# Nanobody substitutions against a bacterial NAD(P)-dependent oxidoreductase

Target, a bacterial NAD(P)-dependent oxidoreductase or one domain of it: MSKIIAQSIAFVYAPDAPQPVTEDAPLLDFAEPTYGETARAVHSLEQQITTDPAFIGVVLRYGCLYGAGTGFDAPVDFAPPVHAEAAAYAAVLALQCEQSGIYNAADDDARLSSEKAKRELGFDAGFRL

Starting nanobody: QVQLQESGGGLVQPGGSLRLSCAASGSISSIIFLGWYRQAPGKQREPVAISYFDDTIHYAEPVKGRFTISRDNAQNKVYLQMNSLKPEDTAVYYCWLYAFLENTASWGQGTQVTVSS

Co-folded model of the target and the binder:
């Protein structure tokens, strides 16, 4: 079975979703005038990847990347962060998936749960090459 | 590739005001975050004002009540109004943005703000 692993973002959840936000939480309303079209684009990408029966599609909703080549040398405070090397390794771990799915992947943060990725993929936010 | 250019920096007396402007050009995907960082000599770059995806705004504690971020989406510009400036505000100020498709930060070249008698 062919596999596709796609990068997404963990920033477009509905703003009143209970924290820590899990992958089951709704996205921002698509009619929202400032960011609704962005939320729609995220949703469309994720649906194309996860619902096509021709392949196993895994979507990784990353936190705000930090590390070499990302533009941030250290984790940010304003959003759940993730180190770029841990994020890249999450994609390697996702090759083991036998089912399509969506996973948050970020450092431990009260705003966002990465427990599904830890449990199902073995995600380790502390991973470094 | 997004290009960012800051302007409006300069030398100002304590208690004075400056308005920084940041113009974005190039291919711009959906912006998730945007804002301003600063870096004083010998210090690490630190956040000043961040506009979140949902229009929530976070200001660093030293600048709350004195600085205001705003943007003009039609002209792809971001502004930082800086009032009641203090010598401690002396730094290079950078605008930046984070876009969905690139999933990385893009930074401007920076503009110097010096607050001195």
């Amino acid at each position: 079975m062919s596999k596709i692993i796609a990068q997404s973002i963990a920033f477009v959840y509905a703003p009143d979703a209970p924290q820590p936000v899990t992958e089951d939480a709704p996205l921002l309303d698509f009619a929202e005038p400032t960011y609704g079209e962005t939320a729609r684009a995220v949703h469309s990408l994720e649906q194309q990847i996860t619902t096509d029966p021709a392949f196993i599609g895994v979507v990784l909703r990353y936190g705000c990347l930090y590390g070499a080549g990302t533009g941030f040398d250290a984790p940010v405070d304003f959003a759940p962060p993730v180190h770029a090397e841990a994020a890249a390794y999450a994609a390697v771990l996702a090759l083991q998936c036998e089912q399509s799915g969506i996973y948050n992947a970020a450092d431990d943060d009260a705003r966002l749960s990465s427990e599904k990725a830890k449990r199902e993929l073995g995600f380790d936010a502390g991973f470094r090459l | 590739q997004v290009q960012l250019q800051e302007s409006g920096g300069g030398l100002v007396q304590p208690g004075g005001s400056l308005r920084l402007s940041c113009a974005a050009s190039g291919s711009i995907s959906s912006i998730i975050f945007l804002g301003w960082y600063r870096q004083a000599p010998g210090k690490q770059r630190e956040p000043v004002a961040i506009s979140y995806f949902d229009d929530t705004i976070h200001y660093a504690e030293p600048v709350k009540g004195r600085f205001t971020i705003s943007r003009d989406n039609a002209q792809n510009k971001v502004y930082l109004q800086m009032n009641s400036l203090k010598p401690e505000d002396t730094a290079v100020y950078y605008c930046w943005l984070y876009a969905f498709l690139e999933n990385t930060a893009s930074w401007g070249q920076g503009t110097q703000v010096t607050v001195s008698s």

The site was largely made of loops, which carried target Phe11, Val12, Thr34, Tyr35, Gly69 to Phe72, Phe78 and Ala79. Strands supplied Ile9, Cys64 and Leu65, and helical residues included Thr38, Ala41 and Val42. Numbering is sequential along each chain and follows no antibody scheme.

All structures and binding effects here are computed estimates that only experiments could confirm. Each candidate was built on the current lead, initially the starting nanobody, and compared with it.

## Candidate 1: I50L/F53D/A105G

In the binder's CDR2, Ile50 rested on target Phe78, and Phe53 on target Phe11, Val12, Leu28 and Tyr35. CDR3 Ala105 lay against target Phe72.

The candidate ranked worse, and its pose shifted. Binder Leu50 and Gly105 lost their packing, while Asp53 hydrogen-bonded to target Tyr35 but left the rest of its patch. Reduced nonpolar contact probably contributed.

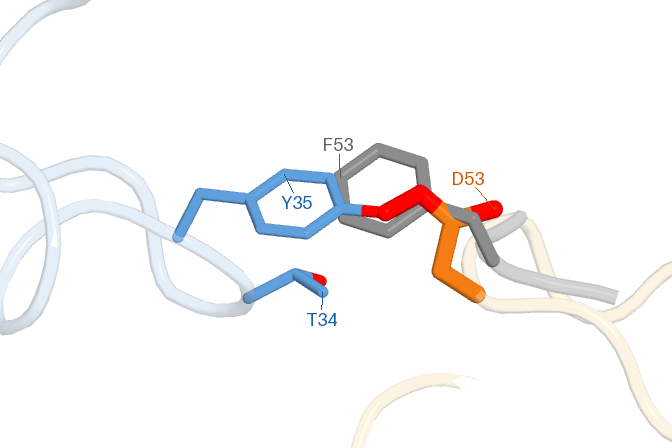
F53D near target Thr34 and Tyr35, with the old binder overlaid on the new pose; close-ups show old side chains gray, new ones orange and target residues blue. These views use one predicted model apiece and draw its polar contacts as dashes; only those that persist from model to model count as bonds in the text.

## Candidate 2: F33Y/D55L/A105Y

Binder Phe33, in CDR1, touched target Phe11, Phe78 and Ala79. CDR2 Asp55 hydrogen-bonded to target Thr34 near the like-charged Glu32, and binder Ala105 met target Phe72.

This combination was predicted to bind worse. No reliable pose emerged, so contacts could not explain the result.

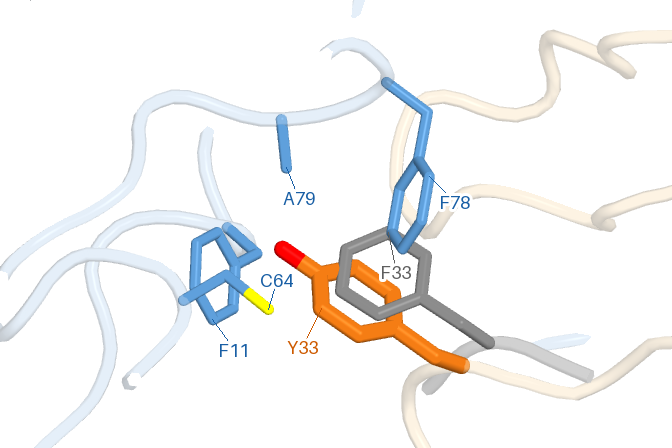
F33Y beside target Phe11, Cys64, Phe78 and Ala79.

## Candidate 3: I50L/F53M/N103G

Binder Ile50 and Phe53 occupied the target's Phe78 and Phe11/Tyr35 patches, respectively, while CDR3 Asn103 touched target Gln7.

The variant came out behind in the prediction. Its placement was uncertain, which left the cause open.

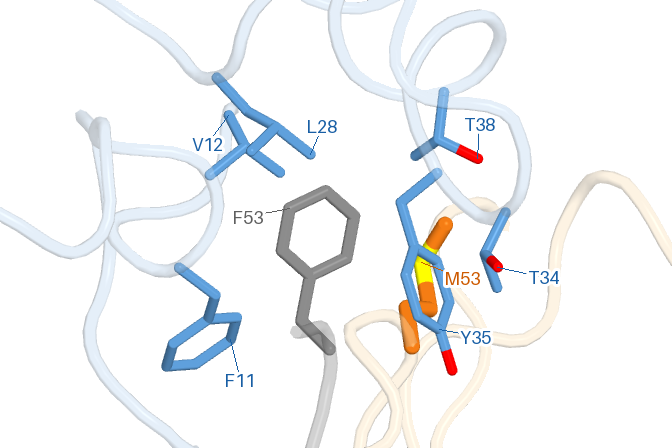
F53M overlaid on the earlier pose, near target Phe11, Val12, Leu28 and Tyr35.

## Candidate 4: S29F/Y52I/L101W

Binder Ser29 (CDR1) and Leu101 (CDR3) had no lasting target contacts. CDR2 Tyr52 lay on target Phe78, hydrogen-bonding to that residue's backbone and, through its own backbone, to target Tyr35.

The candidate ranked better and became the current lead. Binder Phe29 reached target Thr34, Trp101 reached target Ala41, and Ile52 still met target Phe78 without the hydrogen bonds. Large rings at previously idle positions may have outweighed the lost polar contacts.

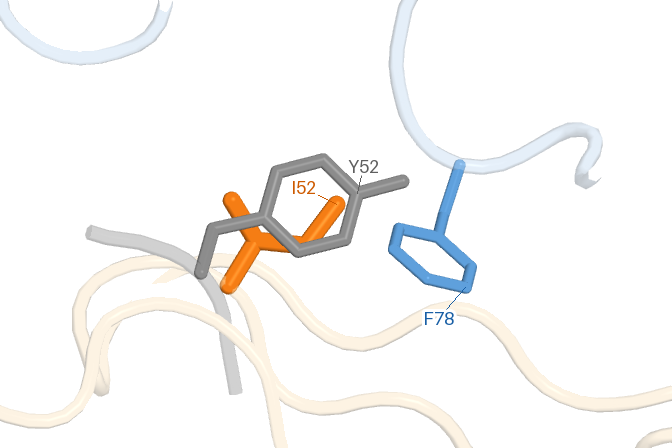
Y52I beside target Phe78.

## Candidate 5: F53L/D54N/H58W

Within CDR2, Phe53 now leaned on target Tyr35, Asp54 grazed the same residue, and His58 had no regular partner.

By the model, this variant was less likely to bind. Binder Leu53 touched target Val12 and Tyr35, Trp58 reached target Asp77 and Phe78, and Asn54 was unengaged. The pose moved, however, taking binder Tyr98 off target Phe11 and Cys64, which perhaps cost more than the additions supplied.

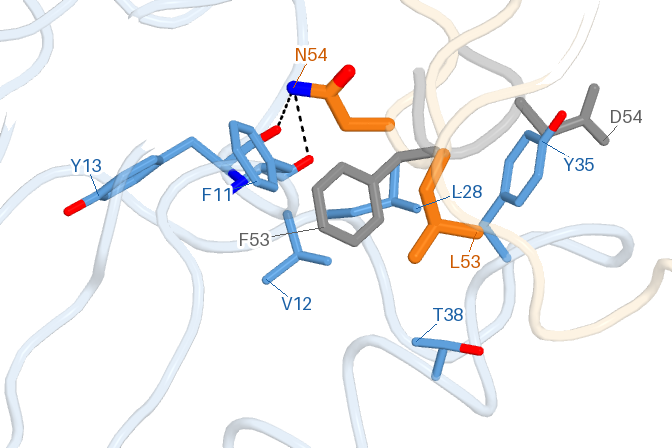
F53L/D54N near target Phe11, Val12 and Tyr35, with the old binder overlaid on the new pose.

## Candidate 6: I32L/F53Y/Y98H

Binder Ile32 (CDR1) and Phe53 both touched target Tyr35. CDR3 Tyr98 contacted target Phe11, Cys64 and Phe72 and hydrogen-bonded to the backbone of target Leu65.

The set was predicted to bind far better and became the current lead. Binder Leu32 added contact with target Phe11, Tyr53 hydrogen-bonded to that residue's backbone, and His98 touched only Phe11. Binder Asn103 gained bonds to the target backbone at Gly63 and Leu65, and binder Asp54 a backbone bond to target Tyr35. The smaller histidine may have made room for Asn103, though no substitution was tested alone.

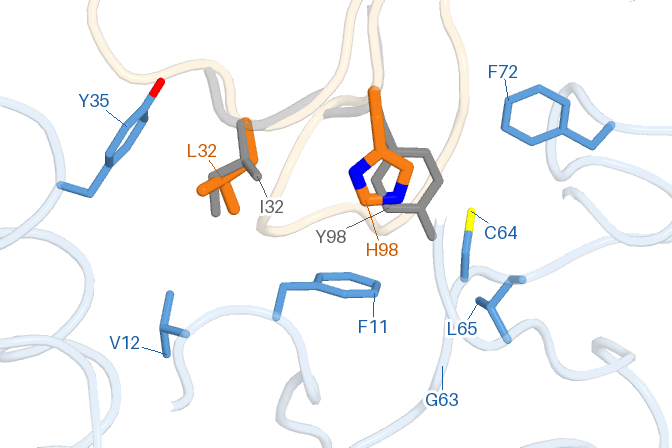
Y98H/I32L among target Phe11, Tyr35, Cys64, Leu65 and Phe72.

## Candidate 7: F29A/I52F/N103S

Binder Phe29 touched target Thr34, binder Ile52 touched target Phe78, and binder Asn103 bonded to the target backbone at Gly63 and Leu65.

The candidate ranked far worse and could not be placed with confidence. Serine may be too short to bridge those backbone groups, but no dependable structure supported that idea.

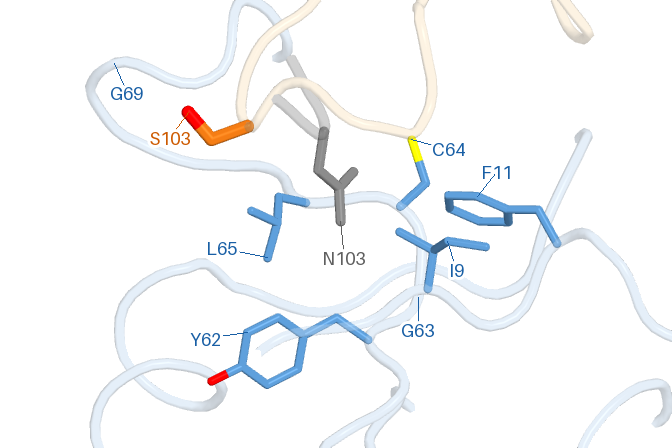
N103S overlaid on the earlier pose, near target Gly63, Cys64 and Leu65.

## Candidate 8: S30D/I52R/A105V

CDR1 Ser30 brushed target Thr34, Tyr35 and Thr38, and binder Ile52 met target Phe78. Binder Ala105 lay on target Gly71 and Phe72, sharing a backbone hydrogen bond with Thr70.

These substitutions were computed to be strongly unfavorable. Binder Val105 kept those contacts and Asp30 remained marginal. Binder Arg52 bonded to the target Phe78 backbone but approached target Arg111. Charge repulsion may have contributed, as may the loss of hydrogen bonds from binder Tyr53 and Asp54.

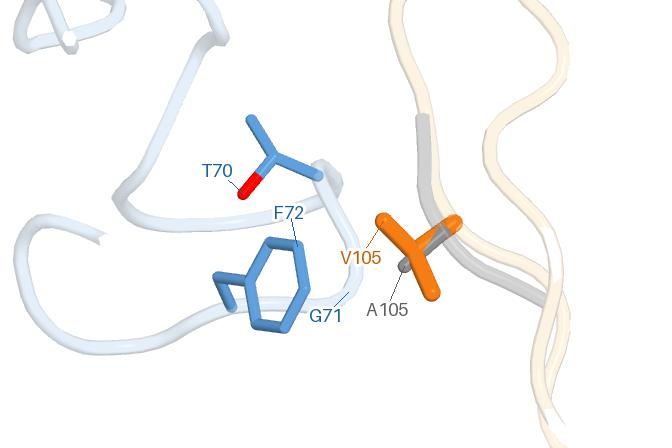
A105V beside target Thr70, Gly71 and Phe72.

## Candidate 9: F33W/I50Y/W96M

Binder Phe33, Ile50 and CDR3 Trp96 all converged on target Phe78. Phe33 also touched target Phe11 and Ala79, and Trp96 target Phe72.

The prediction put this candidate behind. Binder Trp33 added target Cys64 and Tyr50 stayed on target Phe78, but Met96 retained only target Phe72. Losing the ring that spanned target Phe72 and Phe78 was one plausible cause.

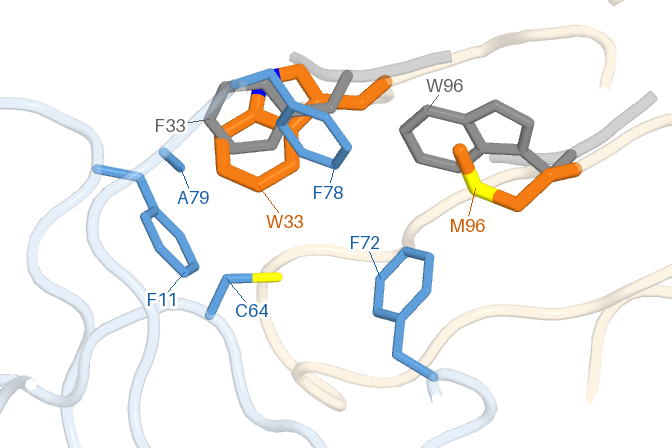
F33W/W96M among target Phe11, Cys64, Phe72, Phe78 and Ala79.

## Candidate 10: F29M/S30T/L32D

In CDR1, Phe29 rested on target Thr34, Ser30 skimmed the surface nearby, and Leu32 touched target Phe11 and Tyr35.

The candidate ranked about level, and the current lead stayed. Binder Met29 only grazed the target and Asp32 disengaged, but Thr30 lay against target Thr34 and bonded to its backbone. Binder Ile31 also gained target Thr38, so gains and losses may have balanced.

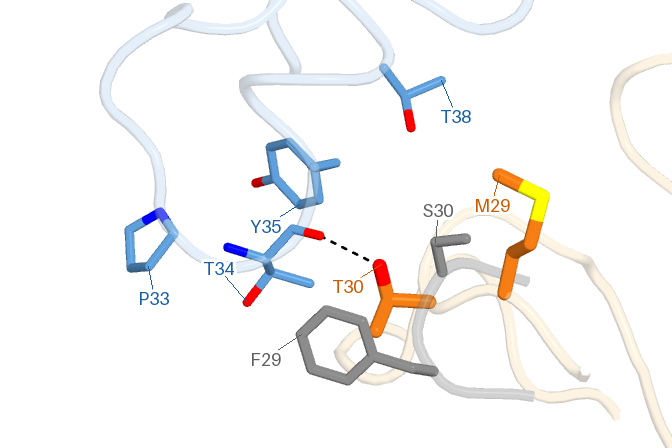
S30T/F29M near target Thr34, Tyr35 and Thr38.

## Candidate 11: S30G/I31V/D54N

Binder Ser30 made only glancing contacts. CDR1 Ile31 and CDR2 Asp54 each formed a backbone hydrogen bond to target Tyr35, against which Asp54 also packed.

This variant came out ahead in the prediction and became the current lead. Binder Gly30 and Val31 scarcely reached the target, while Asn54 kept its backbone bond. No new contact explained the gain; glycine's flexibility or the removal of a negative charge might have helped.

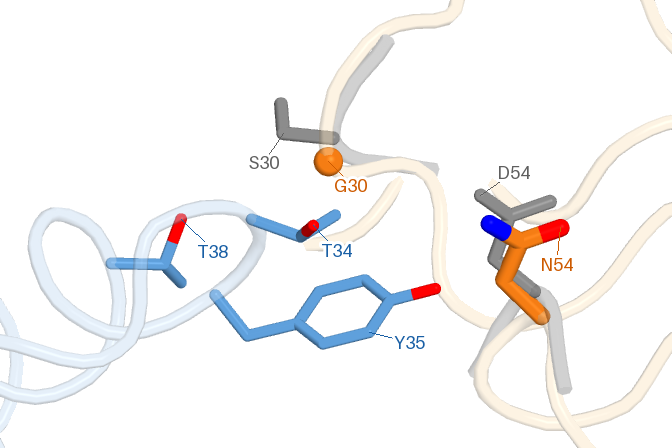
D54N/S30G near target Thr34, Tyr35 and Thr38.

## Candidate 12: Y53F/N54G/F100R

Binder Tyr53 touched target Phe11 and bonded to its backbone, and both Tyr53 and Asn54 made backbone bonds to target Tyr35. CDR3 Phe100 covered target Ile9, Phe11, Val12, Thr38 and Val42.

Predicted binding was essentially unchanged, and the current lead was retained. Binder Phe53 and Gly54 preserved the backbone bonds, although Phe53 lost target Phe11. Binder Arg100 traded broad packing for contact and a hydrogen bond with target Thr38, which binder Trp101 now touched too. Neither the hydroxyl at binder position 53 nor the ring at 100 appeared indispensable.

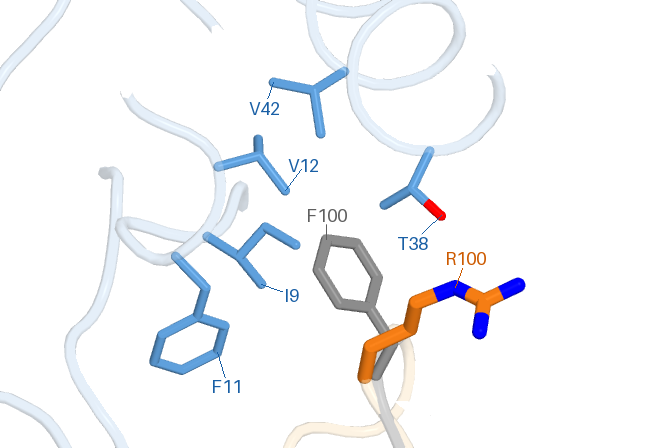
F100R among target Ile9, Phe11, Val12, Thr38 and Val42.

## Candidate 13: L32I/H98Y/T104E

Binder Leu32 contacted target Tyr35, binder His98 target Phe11, and CDR3 Thr104 target Thr70.

The model made this candidate far less likely to bind. Binder Ile32 moved to target Ile9 and Phe11, Tyr98 to target Phe72, and Glu104 hardly reached target Thr70. Binder Phe100 lost target Phe11 and Val12, and binder Asn103 its bond to target Gly63. This suggested that the earlier Leu32/His98 pair helped seat CDR3, though T104E could also have been responsible.

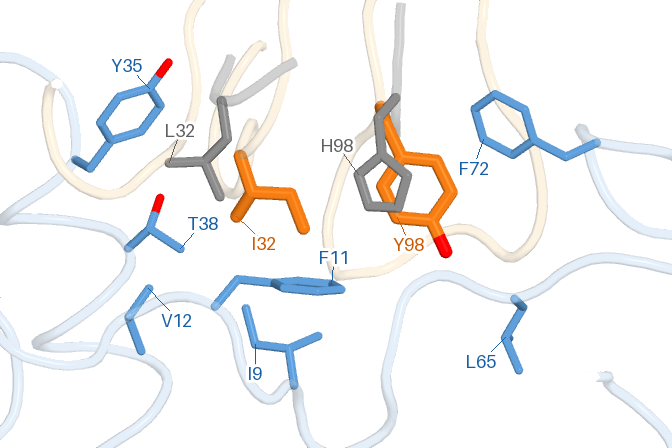
L32I/H98Y among target Ile9, Phe11, Tyr35 and Phe72.

## Candidate 14: G30E/F33S/A105P

Binder Gly30 lay at the edge of the interface, Phe33 against target Phe11, Phe78 and Ala79, and Ala105 backbone to backbone with target Thr70.

The combination ranked far worse and gave no trustworthy pose. Serine cannot replace a ring's nonpolar surface, and proline has no backbone NH to donate, so either might have contributed.

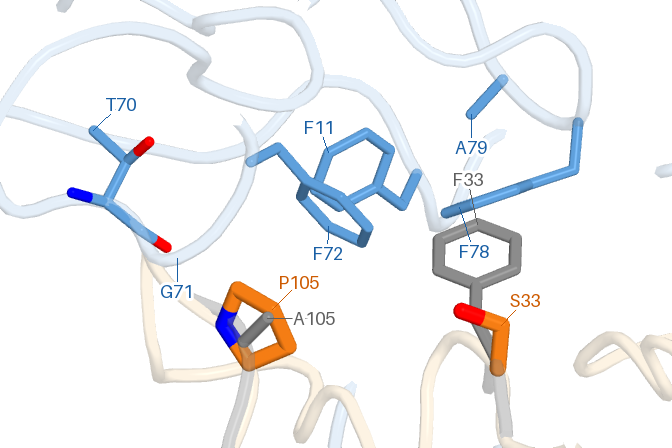
A105P/F33S overlaid on the earlier pose, near target Phe11, Thr70, Phe72 and Phe78.

## Candidate 15: F29L/G30L/T104S

Binder Phe29 touched target Thr34, Gly30 grazed target Thr34 and Tyr35, and Thr104 met target Thr70.

This set was computed to be very unfavorable. Binder Ser104 kept its partner, Leu29 made only faint contact, and Leu30 pressed on target Thr38. The pose shifted, and binder Tyr53 lost its bond to target Phe11 while His98 lost its packing there. Bulk at binder position 30 may have displaced the nanobody.

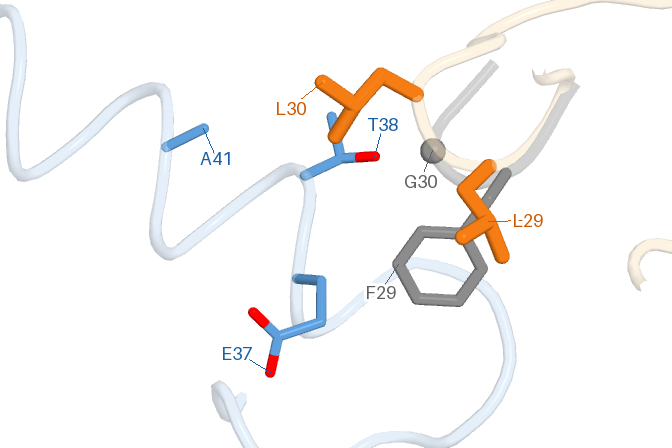
G30L/F29L near target Glu37, Thr38 and Ala41, with the old binder overlaid on the new pose.

## Candidate 16: L32D/F33Y/Y53G

Binder Leu32 and Tyr53 engaged target Tyr35. Tyr53 and Phe33 met target Phe11, and Phe33 also reached target Phe78 and Ala79.

The candidate fell far behind in the prediction. Binder Asp32 disengaged, Tyr33 kept only target Phe78, and Gly53 only its backbone bond to target Tyr35. Because L32D had been tolerated in candidate 10, the lost contact with target Phe11 seemed the likelier cause.

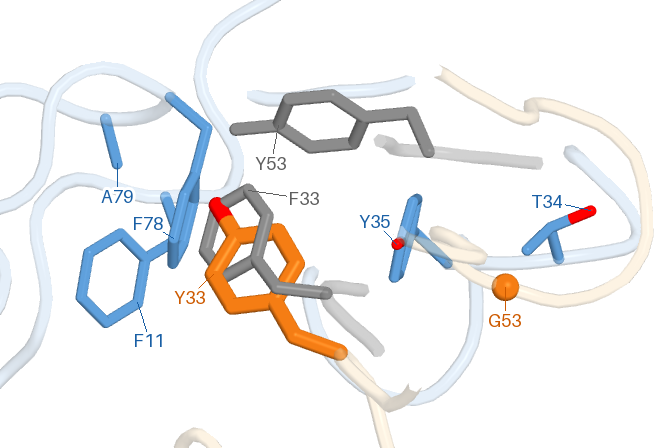
F33Y/Y53G among target Phe11, Tyr35, Phe78 and Ala79.

## Candidate 17: I50V/N103Y/A105V

Binder Ile50 met target Phe78, and binder Ala105 lay along target Thr70 to Phe72. Binder Asn103 touched target Ile9 and Leu65 and bonded to the backbone of Gly63 and Leu65.

The variant was predicted to bind much worse. Binder Val50 kept its contact and Val105 lost only target Gly71. Binder Tyr103 replaced the amide's bonds with one to the target Ser8 backbone, and binder His98 and Phe100 left target Phe11. The larger ring may have unseated CDR3.

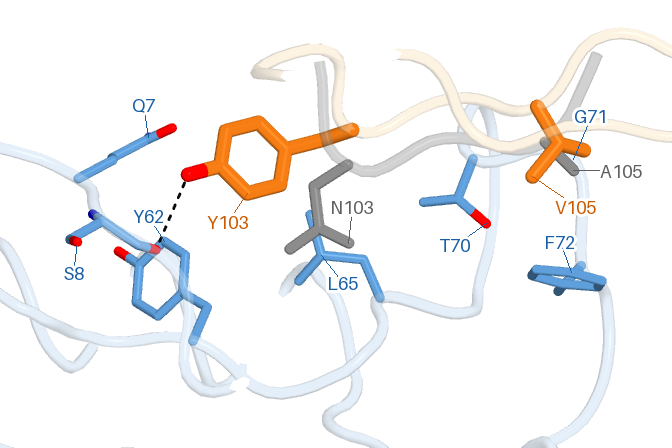
N103Y/A105V near target Gln7, Ser8, Leu65, Thr70 and Phe72.

## The final design and the target's preferences

Candidate 11 was the best overall, ranking far better than the start with a confidently predicted interface. It carried S29F/S30G/I31V/I32L/Y52I/F53Y/D54N/Y98H/L101W.

Final nanobody: QVQLQESGGGLVQPGGSLRLSCAASGSIFGVLFLGWYRQAPGKQREPVAISIYNDTIHYAEPVKGRFTISRDNAQNKVYLQMNSLKPEDTAVYYCWLHAFWENTASWGQGTQVTVSS

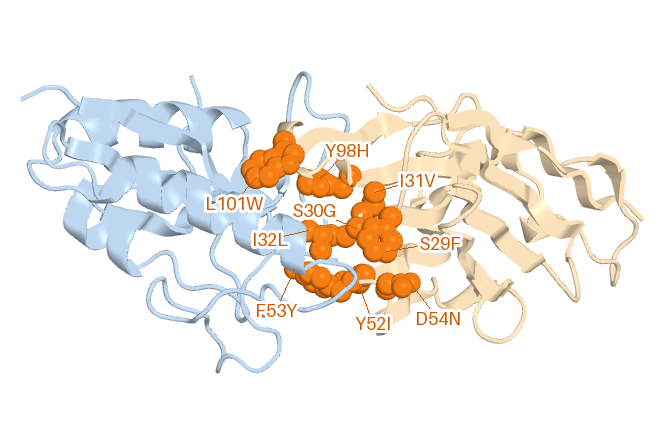
The final complex, with the target pale blue, the binder pale orange and side chains that differ from the start as orange spheres.

The predictions favored nonpolar cover for the target's aromatic residues. Binder Phe33 bridged target Phe11 and Phe78, binder Ile50 and Ile52 supported it at Phe78, and binder Trp96 and framework Trp107 met target Phe72. Rings at binder positions 53 and 101 suited the surfaces around target Phe11/Tyr35 and Ala41/Val42. Binder positions 29, 32 and 100 were more tolerant when neighbors changed with them.

Hydrogen bonds to the target backbone complemented this packing. The favored arrangement had a compact histidine at binder position 98, asparagine at 103 reaching target Gly63 and Leu65, and alanine at 105 beside target Thr70. The binder's backbone at 53 and 54 held target Tyr35.

The predictions argued against replacing binder Phe33, Asn103 or Ala105, removing the ring at 53, enlarging 30 much beyond threonine, or putting a positive charge at 52 near target Arg111. Since substitutions always came in groups, these preferences remain inferences about combinations.